The target is a BolA family transcriptional regulator from unclassified Rickettsiales, possibly a single domain of it: MKIKIYHKLKSFFDPSILEVENESELHKGHSQSPNSGNSHFFVKIKSQKLSNVSKVNGQRMIYDVLSEEMSNEIHALRIKILY

The starting binder is a nanobody of 115 residues: EVQLVESGGGLVQAGESLRLSCAASGSTIANNFVGWYRQPPGKQREGVAAIFVGDITAYAESVKGRFAISKANAKNTVYLQMNSLRPEDTAVYYCKVNKNGRYYWGQGTQVTVSS

A model of the two together, with the target as the first chain:
């Protein structure tokens, strides 16, 4: 999941900074849900394609790229856009 | 409900061009994310091109300079112009629309590029 998120964001945003962290274990302590360890992620991203849009629209663009993953497996996505 | 119908696929030789169309019904594509994805044989579906809200476009690195996404809001249609096609562009191509937290896929159109 982490690698899939990274490649999608890299492909569409061509960012100068891109960090993707899986936070699933930090959030739960131990009860990994019966599903998977792919429930919580953090994205830090800096991209010219995000620099001229509002913070809200920039977050929407990232959600739109990851809409399938958000619908199926990702429960929470924390986003930090660097300007 | 939103329905998407892709067309324009086919068999072409390397170096040729194709234009894919995605006709939307049941809702407008204006002010929504629209994108083209492809699934090569034996591989996972990958993003190709997108128009975001605010008309910002983005392309996968492998197609930059060769493919162009566009839309005609009056026709409620999204296009993908594919130039300088290569055998590795062979895939089923899908359009996707995100609206109100939901996403919709078309059924796909086959593009085959022979050498």
């Amino acid at each position: 999941m982490k690698i899939k998120i990274y490649h999608k964001l890299k492909s569409f945003f061509d960012p100068s900074i891109l960090e993707v962290e899986n936070e699933s274990e930090l959030h739960k302590g131990h009860s990994q849900s019966p599903n998977s360890g792919n429930s919580h992620f953090f994205v830090k991203i800096k991209s010219q394609k995000l620099s001229n849009v509002s913070k809200v629209n920039g977050q929407r663009m990232i959600y739109d790229v990851l809409s399938e993953e958000m619908s199926n497996e990702i429960h929470a996505l924390r986003i930090k856009i660097l300007y | 409900e939103v329905q998407l119908v892709e067309s324009g696929g086919g068999l072409v030789q390397a170096g040729e061009s194709l234009r894919l169309s995605c006709a939307a019904s049941g809702s407008t594509i204006a002010n929504n994310f629209v994108g083209w994805y492809r699934q090569p044989p034996g591989k996972q579906r990958e993003g190709v091109a997108a128009i975001f809200v605010g008309d910002i476009t983005a392309y996968a690195e492998s197609v930059k300079g060769r493919f162009a996404i566009s839309k005609a809001n009056a026709k409620n249609t999204v296009y993908l112009q594919m130039n300088s096609l290569r055998p590795e562009d062979t895939a089923v191509y899908y359009c996707k629309v995100n609206k109100n937290g939901r996403y919709y896929w078309g059924q796909g159109t086959q593009v085959t590029v022979s050498s």

The site is largely helical, taking in target K4, K10 to F13, K49 and much of the stretch from N57 to E68, along with loop residues D14 and V53. Both chains are numbered sequentially, without an antibody numbering scheme. No binder here has been made or tested, and every structure and outcome is computed. Each trial makes one swap in the current lead, the best design so far, beginning with a starting design that has no reliably modelled position on the target.

## Trial 1: F52L

F52L replaces an aromatic ring in CDR2 with a smaller aliphatic side chain, at a stage when no contacts can be assigned. With this swap, the binder is predicted to underperform the current lead. The variant also lacks a dependable placement, so contacts cannot explain the loss. F52 stays.

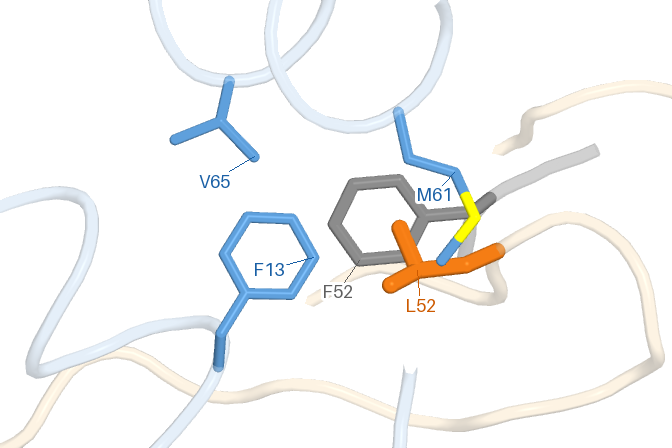
F52L near target F13, M61 and V65, with the old side chain gray, the new one orange and target residues blue. In every panel, a dashed line is a polar contact in that particular model; the discussion ignores those that don't recur across predictions.

## Trial 2: V53I

V53I lengthens the next CDR2 residue, whose partners are likewise unknown. The variant shows predicted parity in affinity with the current lead. I53 grazes target N57 and R60, apparently too lightly to matter, and valine is kept.

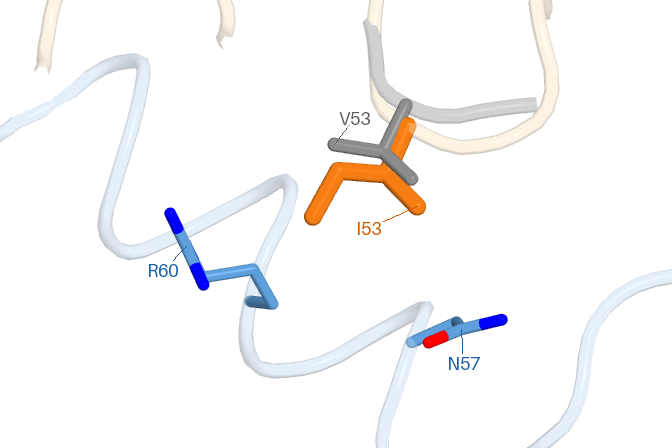
V53I beside target N57 and R60.

## Trial 3: F33I

F33I exchanges a CDR1 ring, also without assigned contacts, for a branched aliphatic group. Relative to the current lead, it seems to favor complex formation in the model. The binder now has a defined position, with I33 against target R60, M61 and D64. The more compact side chain probably fits this helix face better, meeting the methionine and the carbon stems of its charged neighbors. F33I is carried forward.

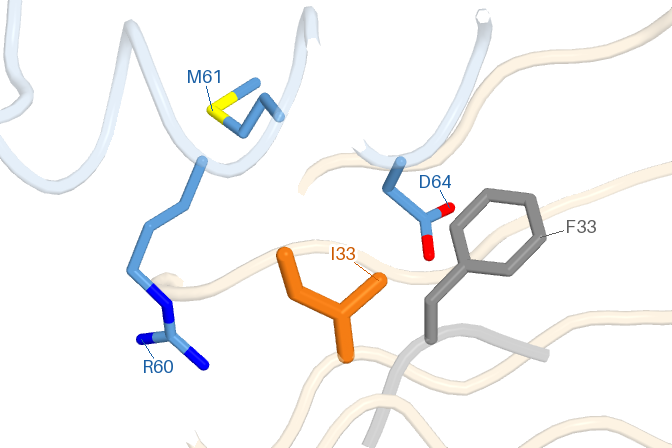
F33I beside target R60, M61 and D64.

## Trial 4: I56R

I56R puts a long, charged side chain in CDR2, where isoleucine rests against target K49 and M61. The swap is predicted to impair binding severely, and the variant has no reliable placement. Arginine likely spoils a snug nonpolar fit while bringing positive charge close to K49.

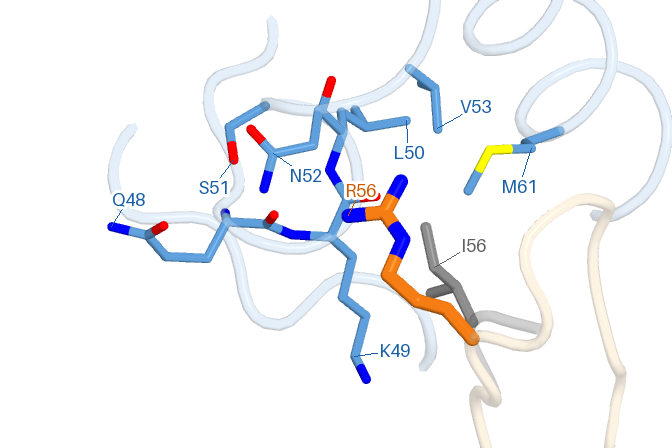
I56R laid onto the earlier design's pose, near target K49, V53 and M61.

## Trial 5: Y103H

Y103H shrinks a CDR3 ring that lies against target S67. By prediction, this variant may well bind less tightly than the current lead. Its position on the target becomes uncertain, perhaps because the smaller, more polar imidazole covers the helix less well.

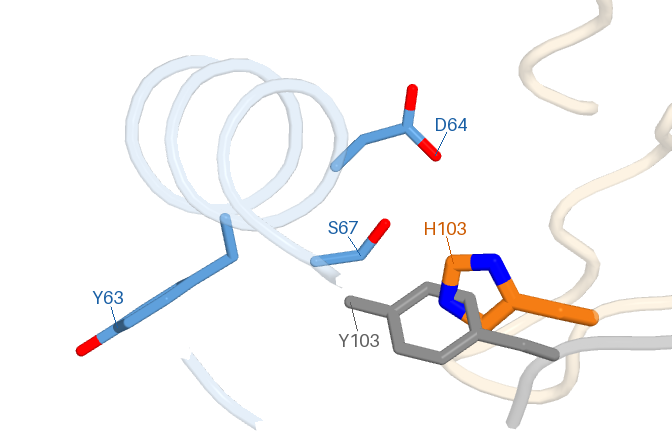
Y103H near target Y63, D64 and S67.

## Trial 6: V53T

V53T introduces a hydroxyl where binder V53 now brushes target V53, N57 and R60. Predicted binding is preserved. Threonine keeps faint contact with target V53 and N57, though not R60. A small side chain here seems to contribute little whether polar or not, and valine remains.

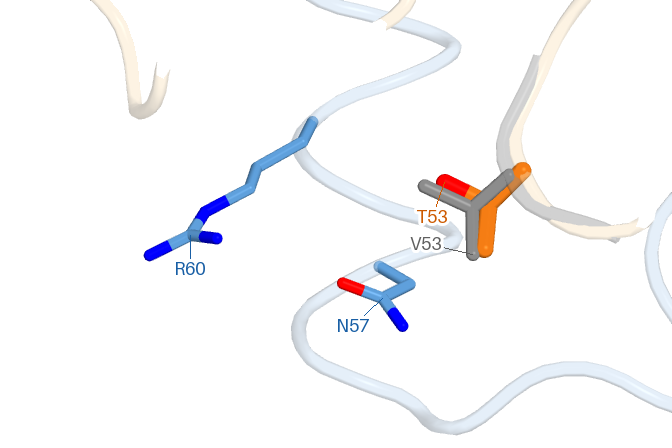
V53T beside target N57 and R60.

## Trial 7: Y103W

Y103W enlarges the ring that meets target S67. With tryptophan here, the binder is expected to fall far short of the current lead. No trustworthy complex emerges. Taken with histidine, this suggests that aromatic character is not enough and that the ring's size and shape matter.

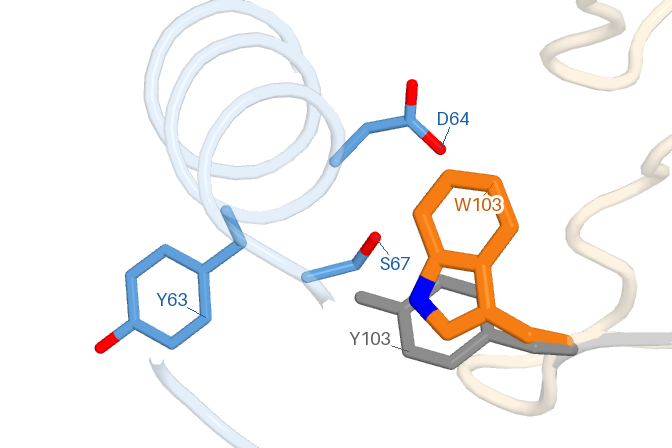
Y103W laid onto the earlier design's pose, near target Y63, D64 and S67.

## Trial 8: A58R

A58R replaces the CDR2 methyl group that sits against target F12. The variant shows a large loss in predicted affinity and no longer docks convincingly. The likely cause is crowding, since a spot where alanine already reaches F12 offers arginine little room.

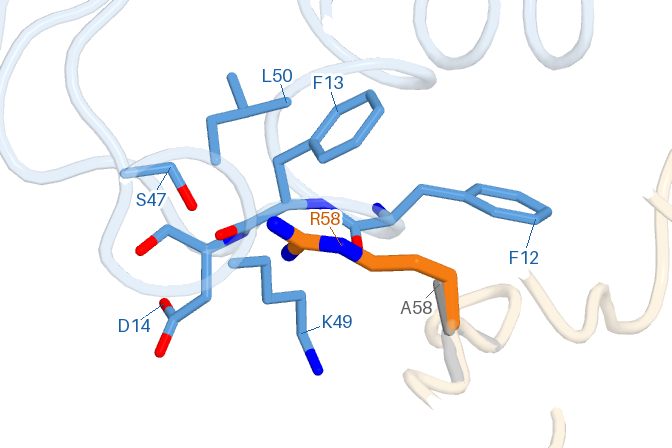
A58R laid onto the earlier design's pose, near target F12, F13 and K49.

## Trial 9: Y59I

Y59I alters a CDR2 residue whose link to target S11 is a backbone hydrogen bond. In the model, it seems to disfavor complex formation, and the binder's placement becomes unreliable. The contacts do not explain this, as isoleucine has the same backbone groups. Tyrosine may help hold the local fold in shape.

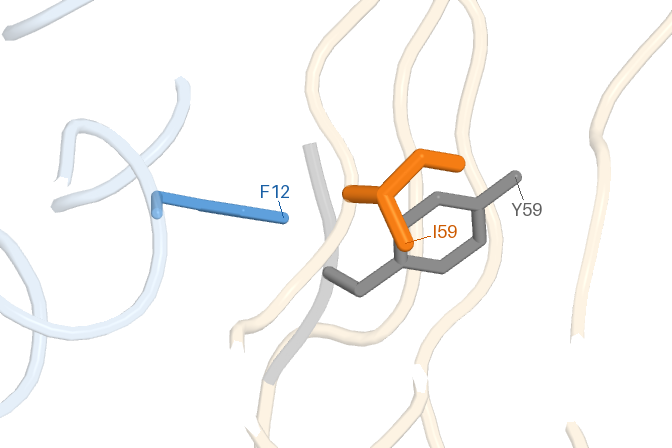
Y59I near target F12.

## Trial 10: T57N

T57N changes another CDR2 residue that makes a backbone hydrogen bond, here to target K49. The swap barely moves predicted binding. Asparagine keeps that bond, although binder Y37 loses its hydrogen bond to the backbone of target D64. The tolerance is consistent with a contact made through the main chain, and T57 is retained.

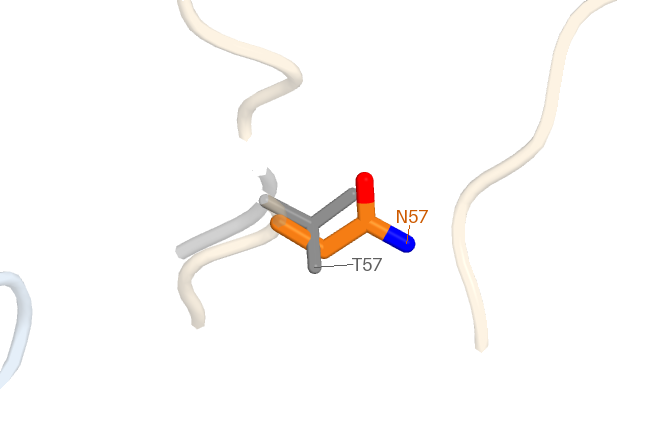
T57N, with no target residue close enough to be drawn.

## Trial 11: I56M

I56M offers an unbranched, flexible side chain in place of the isoleucine on target K49 and M61. This variant may well bind far less tightly than the current lead, according to the prediction. It has no settled position on the target. Since uncharged methionine fares as badly as arginine, isoleucine's compact, branched shape is probably what the position needs.

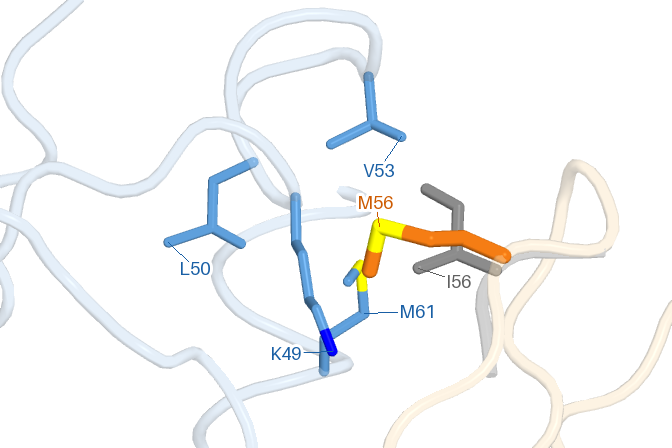
I56M near target K49, L50, V53 and M61.

## Trial 12: A58W

A58W sets a bulky ring where alanine touches target F12. Predicted binding is greatly diminished, and the complex cannot be placed with confidence. Any benefit of pairing two aromatic rings is presumably outweighed by the lack of space, as with arginine.

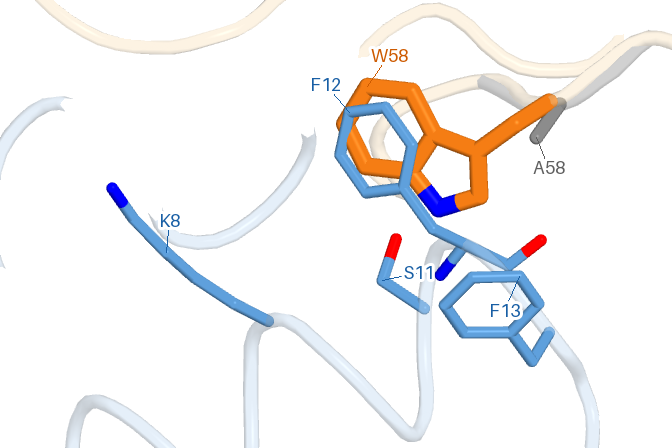
A58W laid onto the earlier design's pose, near target S11, F12 and F13.

## Trial 13: F52L

F52L returns, now in a binder carrying I33, where F52 nestles against target F13, M61, D64 and V65. With leucine, the binder is predicted to trail the current lead by a wide margin. It loses its defined placement. Leucine probably cannot fill this mostly hydrophobic patch as the broad ring does, which would also fit the first trial.

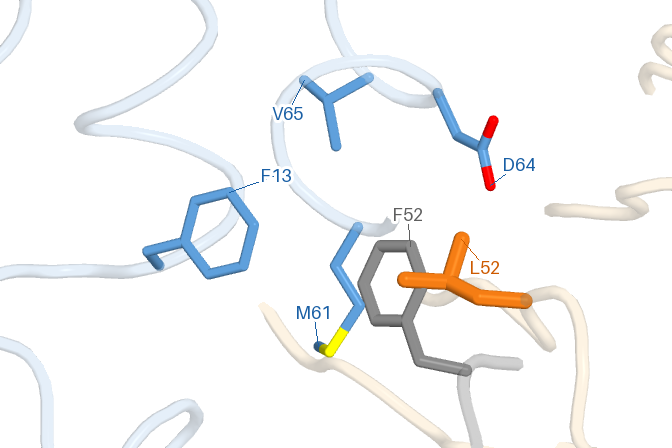
F52L near target F13, M61, D64 and V65.

## Trial 14: Y103N

Y103N trades the ring on target S67 for a small amide. The result is a large drop in computed affinity, with no dependable binding geometry. Smaller and larger replacements have all lost ground, suggesting a close fit for tyrosine, although its contact with S67 hardly explains such sensitivity.

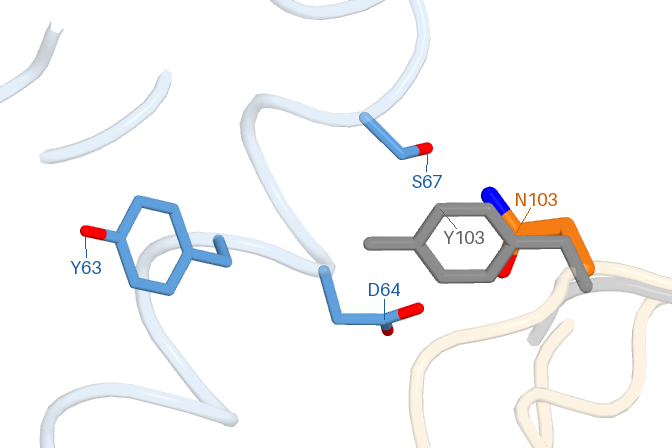
Y103N near target Y63, D64 and S67.

## Trial 15: A58G

A58G removes the methyl group that presses on target F12. Relative to the current lead, it seems to favor complex formation strongly in the model. G58 only skims F12 and K49. Elsewhere, binder K64 comes to rest on target S11, while binder Q44 loses its hydrogen bond to target K4. Even alanine may have been too large, with glycine letting the binder settle closer around S11 and F12. A58G is carried forward.

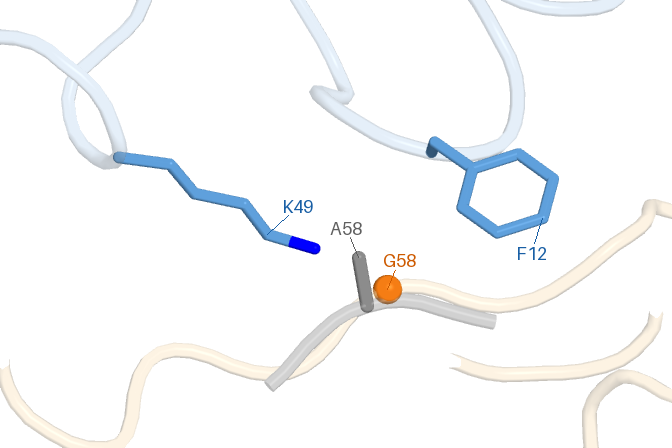
A58G beside target F12 and K49.

## Trial 16: V53Y

V53Y installs a large ring where binder V53, in the current lead, lies against target N57. The swap is predicted to improve binding. Y53 keeps N57 and extends to M61, and binder N100 in CDR3 gains a hydrogen bond to target R60. The ring likely covers surface that valine, isoleucine and threonine are too short to reach. V53Y joins the current lead.

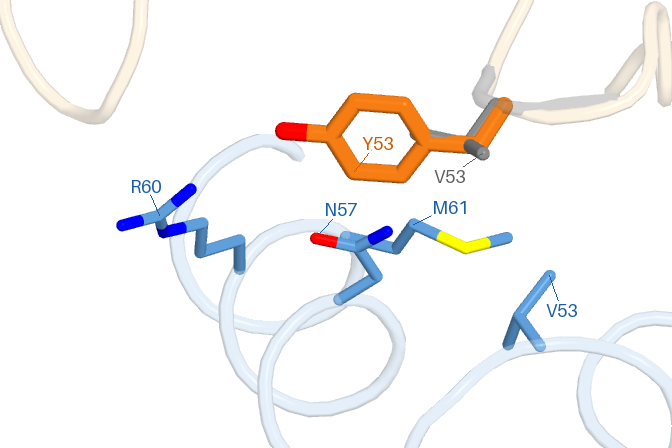
V53Y beside target V53, N57, R60 and M61.

## Trial 17: Y53F

Y53F strips the hydroxyl from the ring on target N57 and M61. The variant may well bind as tightly as the current lead, by prediction. F53 contacts N57, R60 and M61, while binder Y37 loses its hydrogen bonds to target S67 and the D64 backbone. The ring, rather than the hydroxyl, appears to supply the benefit. Tyrosine is kept.

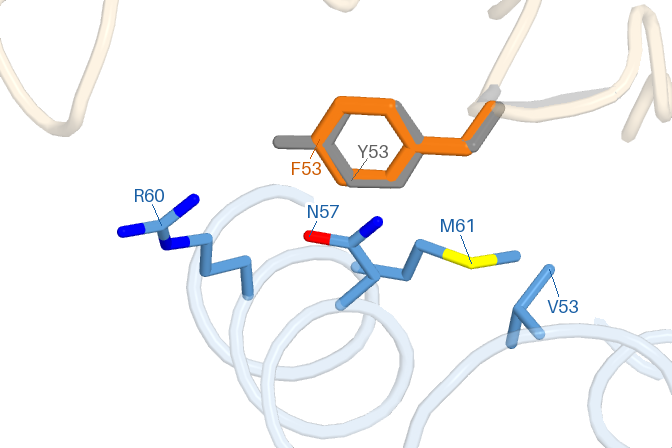
Y53F beside target V53, N57, R60 and M61.

## Trial 18: Y53D

Y53D substitutes a short acidic side chain for that same ring on target N57 and M61. Predicted binding is sharply diminished, and no credible complex remains. Aspartate gives up the ring's packing and probably places a poorly solvated charge near M61, a cost that nearby target R60 does not appear to offset.

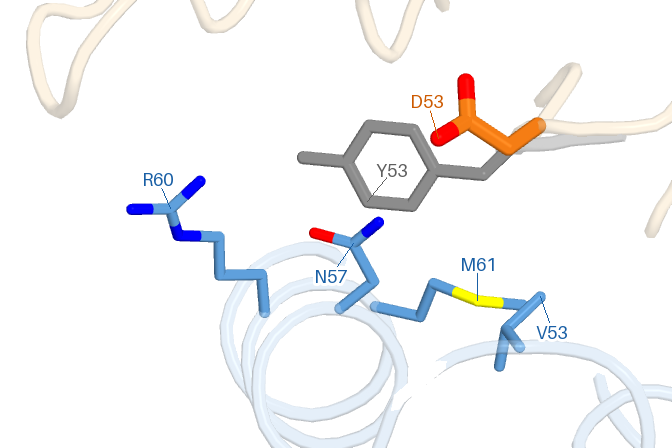
Y53D laid onto the earlier design's pose, near target V53, N57, R60 and M61.

## Trial 19: G58L

G58L adds a hydrophobic side chain where glycine lightly touches target F12 and K49. With leucine, the binder is expected to do far worse than the current lead. Its placement becomes uncertain. As with arginine and tryptophan, bulk seems to be the problem whatever its chemistry, so glycine stays.

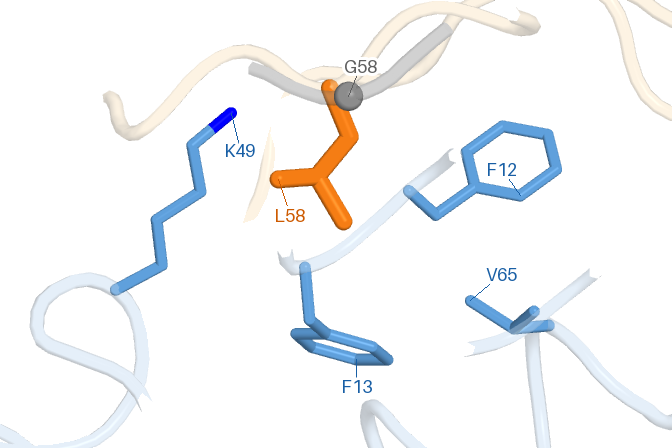
G58L near target F12, F13, K49 and V65.

## The final design and what the target wants

The best design combines F33I, V53Y and A58G. It has a confidently modelled interface and is predicted to bind far better than the start.

Its sequence is: EVQLVESGGGLVQAGESLRLSCAASGSTIANNIVGWYRQPPGKQREGVAAIFYGDITGYAESVKGRFAISKANAKNTVYLQMNSLRPEDTAVYYCKVNKNGRYYWGQGTQVTVSS

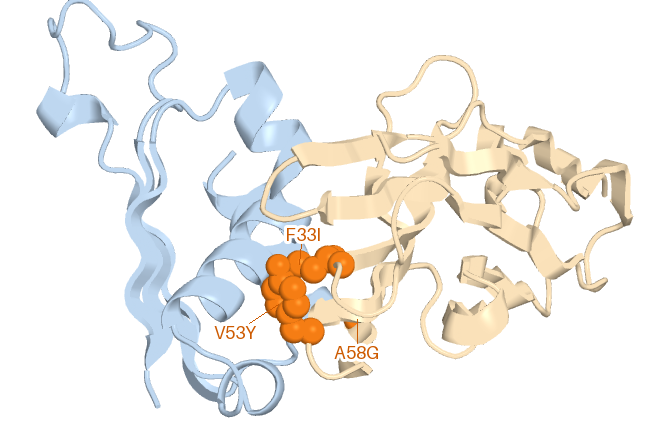
The whole final complex, with the target pale blue, the binder pale orange and the side chains that differ from the start as orange spheres.

The predictions favor a closely fitted hydrophobic center around target M61. Binder position 52 does best with phenylalanine, which lies on target F12, F13, M61 and V65. Position 33 prefers isoleucine to phenylalanine against M61 and D64, and position 53 prefers an aromatic ring, tyrosine or phenylalanine, over N57 and M61. Position 56 favors branched isoleucine against target K49, and position 103 favors tyrosine against S67.

Alongside this center, binder T57 forms a backbone hydrogen bond to target K49, and Y59 and E61 do so to S11. Between them, position 58 does best with no side chain beside target F12. Position 57 accepts asparagine, whereas position 59 prefers tyrosine to isoleucine.

Polar contacts complete the modelled interface, though no swap tests them directly. Binder R45, K64 and K96 form salt bridges with target E68, D14 and D64 respectively. Binder Y37 hydrogen bonds to target S67 and the D64 backbone, N98 to D64, and N100 to R60.

The predictions argue against bulk at binder position 58, long flexible side chains at 56, aspartate at 53, leucine at 52, and histidine, tryptophan or asparagine at 103.